Fitting a nanobody to a putative HNHc nuclease from Mitsuokella

The chemical problem at this site is how to cover an oily patch while satisfying the polar groups around it. The target, a putative HNHc nuclease from Mitsuokella (possibly just one domain of it), presents aromatic and methionine side chains on helices, next to asparagines and the exposed backbone of a loop. All structures and binding effects here are computed, not measured, so they may be mistaken.

Target sequence: MGEIFAGKIMKIEGGRMWIVADAPPEELAAYRKYRDVLIECRDGRLRSLQQLRKAYVLLNAISAWSGYTPVEATKEMMKMAFRASVITLQEGLPSLASMDMTECRKFIDFLVRFCVENNVPLYKVGMYDLAEDIPAYIYQCLLHKRCAVCGRRADLHHVDHIGMGGNRHTTGHLGRRALPLCREHHTILHTMPEQEFMDQYHLVPIPIDHRIAKVYRLNERSEKDASDSHRENP

Starting nanobody: QVQLVESGGGLVRTGGSLRLSCAASGSISSFNVMKWYRQAPGLQREWIATIGINGKTNYASSVEGRFTGSRENEETVYLYLNNLEPEDTAVYYCEVFDFLRFRSYWGQGTQVTVSS

Modelled complex:
Amino acid sequence: MGEIFAGKIMKIEGGRMWIVADAPPEELAAYRKYRDVLIECRDGRLRSLQQLRKAYVLLNAISAWSGYTPVEATKEMMKMAFRASVITLQEGLPSLASMDMTECRKFIDFLVRFCVENNVPLYKVGMYDLAEDIPAYIYQCLLHKRCAVCGRRADLHHVDHIGMGGNRHTTGHLGRRALPLCREHHTILHTMPEQEFMDQYHLVPIPIDHRIAKVYRLNERSEKDASDSHRENP
Amino acid sequence: QVQLVESGGGLVRTGGSLRLSCAASGSISSFNVMKWYRQAPGLQREWIATIGINGKTNYASSVEGRFTGSRENEETVYLYLNNLEPEDTAVYYCEVFDFLRFRSYWGQGTQVTVSS
């Protein structure tokens, strides 16, 4: 994790913004040659009613799954865990009644990740309709072999297909894009255009990285590395 | 530090039954969820059951109807394995997720072997 500092936008003019922020110690900044930063702007508007609904759908599912009731007790425990795992400019535990859109988005995605990691079932609603950060959701589904549509056990579906005649064990998989789908939803995918399927379920294919390749026991060489590599590599 | 100990595994004939136990030692939170997994030779570990703090259970479809989980107390759960088949041969693992500490602890597993 990089160094993180709180700041405020002082002015926005002509496509530029001026920020005043807390600073690292001068000797540390000089030693590490800090120059470039990423800036995350917080959406300070009150969280939407849709976000509140999503959060409670997830909290109710966790409460039912764990047996910890009422849902408000589950909410307080999950807020404590969220606060411990997420850096925020706000002190104290978040309040669903008053949190801003950015904080609520992060809280929803924390709950989605928890549900994927822990096999928390949902009924009559897809996790893909609840997640705020779809790429992060699908990545977690890949790591845990969960269907992005229904949450059942999944296999890896390549969106960028491996070419005909390639040996699956020698063809590079890194950087190619994939989705995690169960047998049923993989079958449904073949009944329609692939893009239409992804649009229907709000899915985005994810580049295969080393972690995903390990989970599915795939060749970890990238497509570029595979095309440039000779068979006698050390 | 929390330690989990599974027990109750063994050799049983097809159609037989076993009871597995998982007991947490150390300072486990009273707010926890306990889970059962299994790992057959050459396969990846598979989730099979979850037992909530109030005893509510959830099962993987592969074992639903044959396996039954129960909770004795905040530290101990059981898994009743009925109508066992050779495909159920695996090392069975227990996991506890502690909501207060927001982390999991694992046991070392107990072997179940089902003979024809």
């Amino acid at each position: 994790m990089g160094e993180i500092f709180a700041g405020k936008i002082m002015k926005i003019e002509g496509g530029r913004m001026w920020i005043v922020a807390d600073a690292p110690p001068e000797e540390l900044a000089a030693y590490r040659k800090y120059r470039d930063v990423l800036i995350e702007c917080r959406d300070g508007r009150l969280r939407s009613l849709q976000q509140l609904r999503k959060a409670y759908v997830l909290l109710n599912a966790i409460s039912a799954w764990s047996g910890y009731t009422p849902v408000e007790a589950t909410k307080e425990m999950m807020k404590m865990a969220f606060r411990a795992s997420v850096i925020t400019l706000q002190e104290g535990l978040p309040s669903l009644a008053s949190m801003d859109m950015t904080e609520c988005r992060k809280f929803i995605d924390f709950l989605v990740r928890f549900c994927v990691e822990n096999n928390v079932p949902l009924y009559k609603v897809g996790m893909y309709d609840l997640a705020e950060d779809i790429p992060a959701y699908i990545y977690q589904c890949l790591l845990h072999k969960r269907c992005a549509v229904c949450g059942r056990r999944a296999d890896l579906h390549h969106v960028d297909h491996i070419g005909m005649g390639g040996n699956r064990h020698t063809t590079g998989h890194l950087g190619r894009r994939a989705l995690p789908l169960c047998r049923e939803h993989h079958t449904i995918l073949h009944t329609m255009p692939e893009q239409e399927f992804m649009d229907q379920y709000h899915l985005v294919p994810i580049p295969i990285d080393h972690r995903i390749a390990k989970v599915y026991r795939l060749n970890e060489r990238s497509e570029k590395d595979a095309s440039d590599s000779h068979r006698e590599n050390p | 530090q929390v330690q989990l100990v599974e027990s109750g595994g063994g050799l049983v004939r097809t159609g037989g039954s076993l009871r597995l136990s998982c007991a947490a030692s150390g300072s486990i939170s009273s707010f926890n969820v306990m889970k059962w997994y299994r790992q057959a030779p050459g396969l990846q570990r598979e989730w099979i059951a979850t037992i909530g703090i109030n005893g509510k259970t959830n099962y993987a479809s592969s074992v639903e109807g044959r396996f039954t989980g129960s909770r004795e107390n905040e530290e101990t759960v059981y898994l009743y394995l009925n109508n066992l088949e050779p495909e159920d041969t695996a090392v069975y693992y227990c996991e506890v997720f502690d909501f207060l500490r927001f982390r999991s602890y694992w046991g070392q597993g107990t072997q179940v072997t089902v003979s024809s």

Residues are numbered sequentially along each chain, not by an antibody scheme. In the starting model, the binder's CDR3 lays F97, F99 and F102 against a target patch that includes M78, F110 and F114. CDR2 runs along target residues A64 to Y68, and K35 in CDR1 hydrogen-bonds to target N118. Each candidate is made from the working design, the highest-ranked sequence at that point, and compared with it.

The first candidate combines T50→L in CDR2 with F97→S in CDR3, and it is predicted to bind far more weakly. In the working design, T50 rests against target W65 and F97 against target F114. Serine gives up an aromatic contact, while leucine needs more room than threonine. Either could be responsible, and the model cannot place the variant reliably enough to show new contacts.

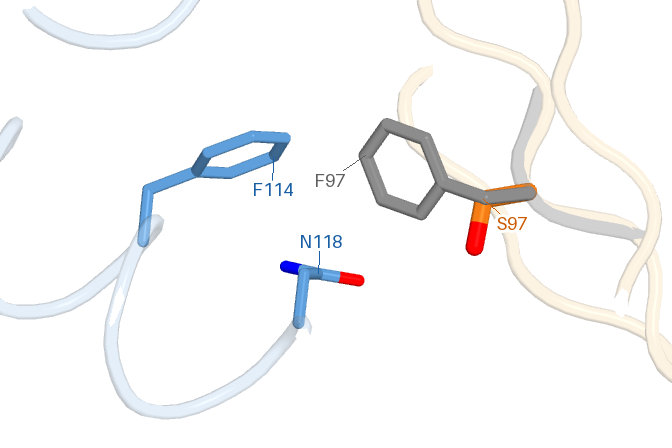
F97→S near target F114 and N118, with the variant laid onto the earlier design's pose, the old side chain in gray, the new one in orange and target residues in blue. These views use one predicted model apiece and draw its polar contacts as dashes; the text goes by what most predictions agree on, which may be fewer bonds.

Pairing G52→F in CDR2 with F97→L also scores far below the working design. Binder G52 only grazes target W65 and S66, but that need not mean there is space for a ring. Leucine keeps position 97 hydrophobic while losing the flat face that meets target F114. No dependable binding arrangement emerges, and the two effects cannot be separated.

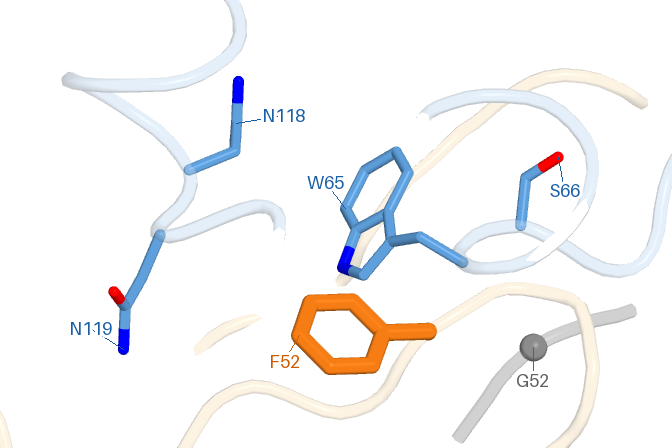
G52→F with target W65, S66, N118 and N119.

K35→T, made alone in CDR1, is predicted to be severely damaging. Lysine carries its amine on a long, flexible arm and donates a hydrogen bond to target N118. Threonine can hydrogen-bond too, but is probably too short to reach. The variant's placement is uncertain, so this is an inference, although the loss does trace to this one position.

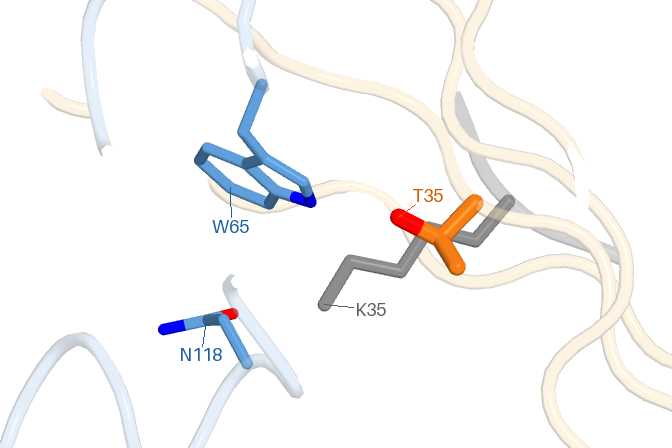
K35→T with target W65 and N118.

With V33→T in CDR1 and F97→W, predicted binding is greatly reduced. Binder V33 lies against target W65 and S66, and threonine keeps its shape but swaps a methyl for a hydroxyl, which can be costly to bury. Tryptophan stays aromatic but may be too wide for the space beside target F114. Without a trustworthy model of the complex, neither replacement can be singled out.

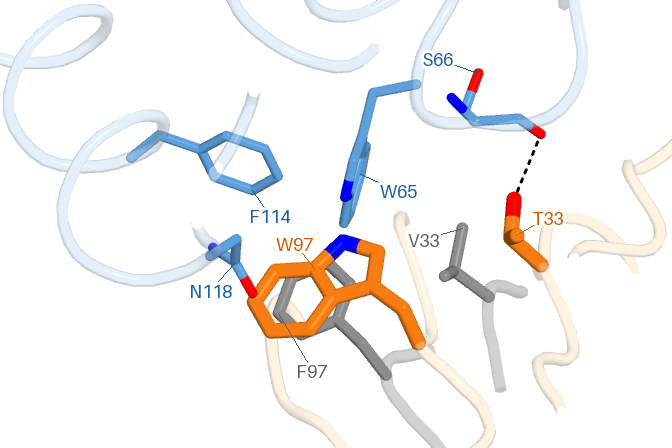
V33→T and F97→W with target W65, S66, F114 and N118.

The next candidate, N54→S in CDR2 with F99→L in CDR3, is predicted to bind more weakly. Serine preserves what asparagine does, touching target G67 and hydrogen-bonding to its backbone. Binder F99 sits against target W65, S66, M78 and F114, whereas leucine only brushes S66, M77, M78 and F114. Looser packing is a possible explanation, but this pair does not isolate it.

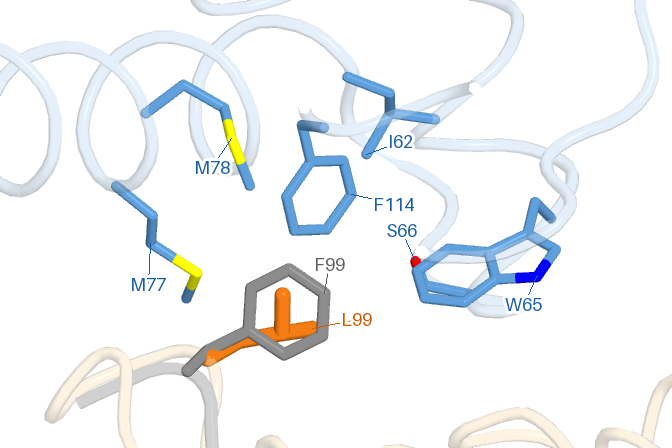
F99→L with target I62, W65, S66, M77, M78 and F114.

S30→R in CDR1 together with K56→N in CDR2 is predicted to be beneficial, and both are carried forward into the working design. Position 30 has no lasting contact with the target as either residue. At position 56, lysine simply leans on target A64, while asparagine hydrogen-bonds to the backbone of A64 and W65. A short amide suits exposed backbone, which makes this the more visible explanation, though a contribution from arginine cannot be excluded.

The surrounding contacts shift as well. Binder I53 now lies against target S66, and F99 gains Y68 while leaving F114. Binder F31 loses target M77, and N54 no longer nestles against G67 but keeps its hydrogen bond.

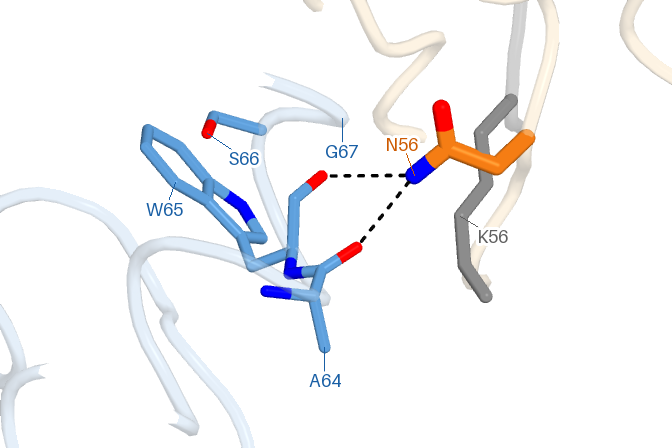
K56→N with target A64, W65, S66 and G67.

I53→H in CDR2 is predicted to be neutral, so the working design keeps isoleucine. Histidine retains contact with target G67 but gives up the packing against S66 and Y68, while binder N54 settles back against G67. The hydrogen bond between the main chains of binder residue 53 and target S66 survives. Because that bond needs no particular side chain, it may explain the tolerance.

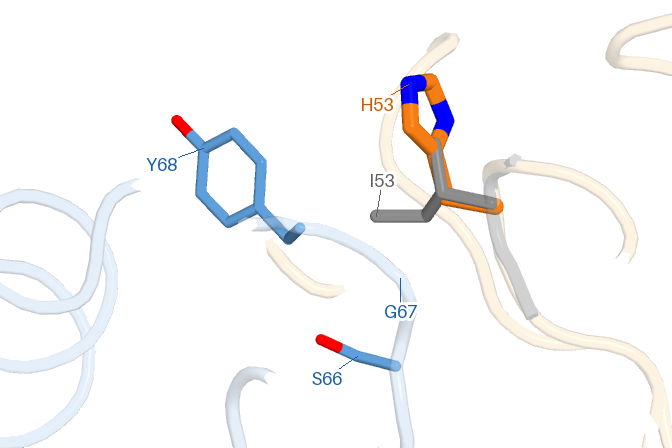
I53→H with target S66, G67 and Y68.

For F99→Y, predicted binding is reduced. In the current working design, phenylalanine contacts target I62, S66, Y68 and M77, but tyrosine keeps only S66 and M77. The added hydroxyl lengthens the side chain and gains no evident hydrogen bond, so it probably unsettles the ring in these largely nonpolar surroundings.

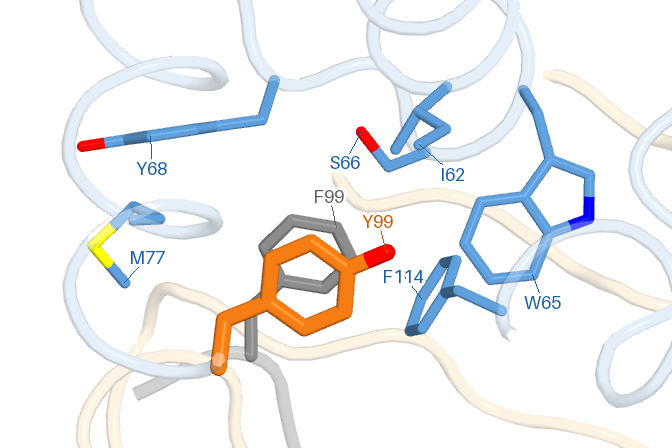
F99→Y with target I62, W65, S66, Y68, M77 and F114.

N54→D is predicted to be strongly deleterious, despite hardly changing the side chain's shape. Binder N54 hydrogen-bonds to the backbone of target G67. If the partner is the carbonyl oxygen, asparagine can donate to it, as can the serine tried earlier, whereas aspartate cannot and would bring a negative charge close to it. That reading is tentative, since the variant has no well-defined position on the target.

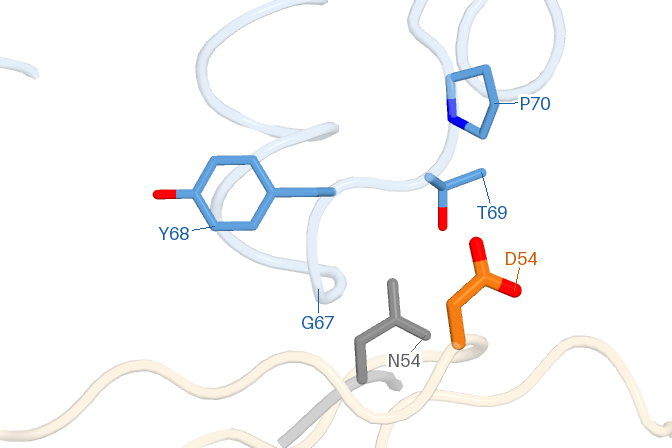
N54→D with target G67, Y68, T69 and P70.

A candidate carrying N58→L in CDR2 and L100→V in CDR3 scores below the working design. Position 58 meets target P121 as either residue, so the greasier side chain finds no new partner. Binder L100 lies against target M77, which the shorter valine scarcely reaches, and I53 also loses its packing against target S66 and G67. The shortened reach is a plausible cause, but neither replacement is tested alone.

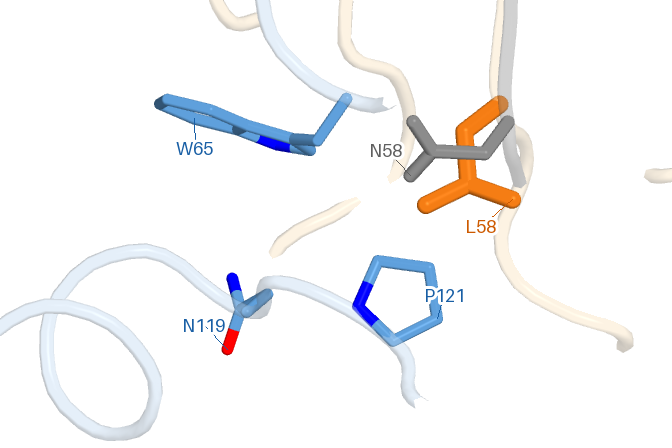
N58→L with target W65, N119 and P121.

I53→Q with N58→F is predicted to be tolerated, with binding about unchanged, and neither is kept. Glutamine preserves the main-chain bond to target S66 and the contact with Y68, but not the packing against S66 and G67. Phenylalanine adds target W65 to the existing P121 contact. Elsewhere, binder N54 loses its hydrogen bond to G67, and F99 trades target M77 for F114. Gains and losses may cancel, which would mean that the N54 bond can be compensated for and that its absence alone does not explain the aspartate result.

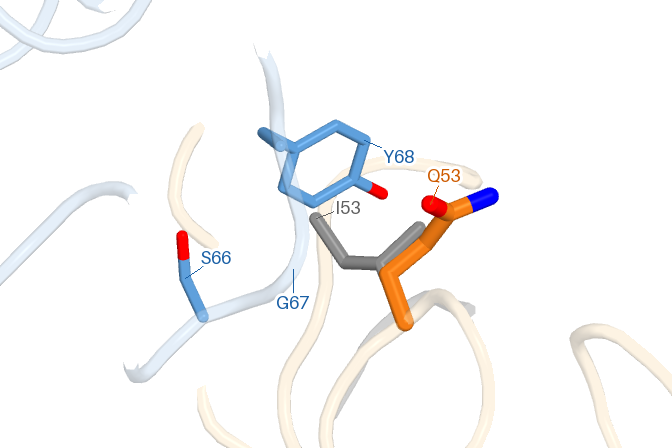
I53→Q with target S66, G67 and Y68.

F99→L, this time alone, is predicted to bind more tightly and joins the working design. Leucine keeps target S66, Y68 and M77 and lets go of I62, so added contact does not explain the gain. A smaller, fully nonpolar side chain may simply sit more comfortably here, consistent with the poorer result for the longer tyrosine. The earlier candidate with leucine also carried N54→S and lacked R30 and N56, so its loss could reflect the serine or the different background. A replacement from a losing pair can be worth testing by itself.

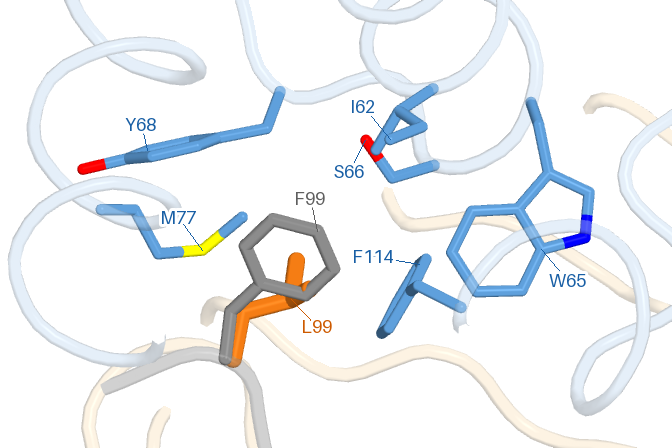
F99→L with target I62, W65, S66, Y68, M77 and F114.

Combining N54→L with F97→Y is predicted to be heavily damaging. Leucine has no side-chain group that can hydrogen-bond to target G67, and tyrosine adds a hydroxyl to the ring that meets target F114. No convincing complex is modelled, so the cause stays unresolved. Every candidate altering binder F97 has fallen far behind, but always with a second replacement present.

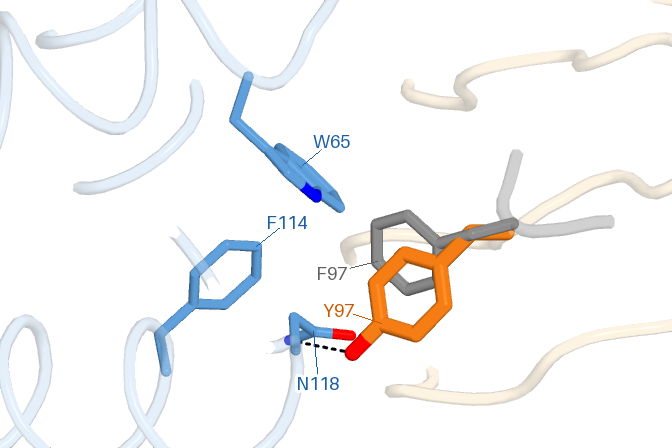
F97→Y with target W65, F114 and N118.

G52→E on its own scores far below the working design, and again the model cannot settle on a placement. Glycine makes only glancing contact with target W65 and S66. Both glutamate and the earlier phenylalanine add bulk, so crowding is a reasonable common explanation, as is disturbing a CDR2 conformation that depends on glycine. Burying a charge could add to the cost.

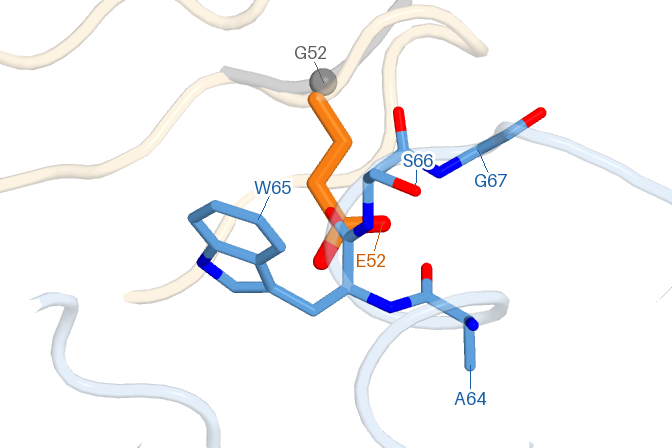
G52→E near target A64, W65, S66 and G67, with the variant laid onto the earlier design's pose.

The best design overall carries S30→R, K56→N and F99→L. It is predicted to bind far more tightly than the starting nanobody, and its interface is modelled with confidence.

Final nanobody: QVQLVESGGGLVRTGGSLRLSCAASGSISRFNVMKWYRQAPGLQREWIATIGINGNTNYASSVEGRFTGSRENEETVYLYLNNLEPEDTAVYYCEVFDLLRFRSYWGQGTQVTVSS

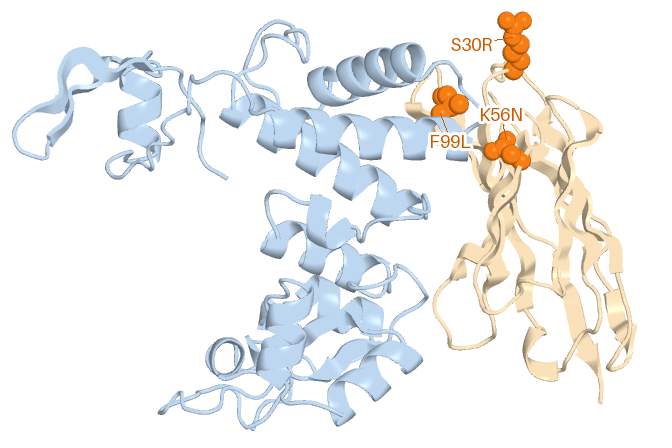
The whole final complex, with the target in pale blue, the binder in pale orange and the side chains that differ from the start as orange spheres.

For this target, the predictions favor a binder that follows the backbone from A64 to G67 with small, uncharged polar groups. That means asparagine at binder position 56 (introduced together with R30), asparagine at 54, and a main-chain hydrogen bond from 53, where the side chain is fairly free to vary. They also favor glycine at 52 and the long reach of K35 toward target N118.

On the hydrophobic side, the favored design puts leucine at 99 against target Y68 and M77, and F97 against target F114. It keeps F102 against target M78, A81, F110 and F114, and V33 and T50 against target W65, though F102 is never varied and F97, V33 and T50 are changed only in pairs. The clearest things to avoid, according to the predictions, are glutamate or probably any bulky residue at 52, aspartate at 54, a short side chain such as threonine at 35, and tyrosine at 99.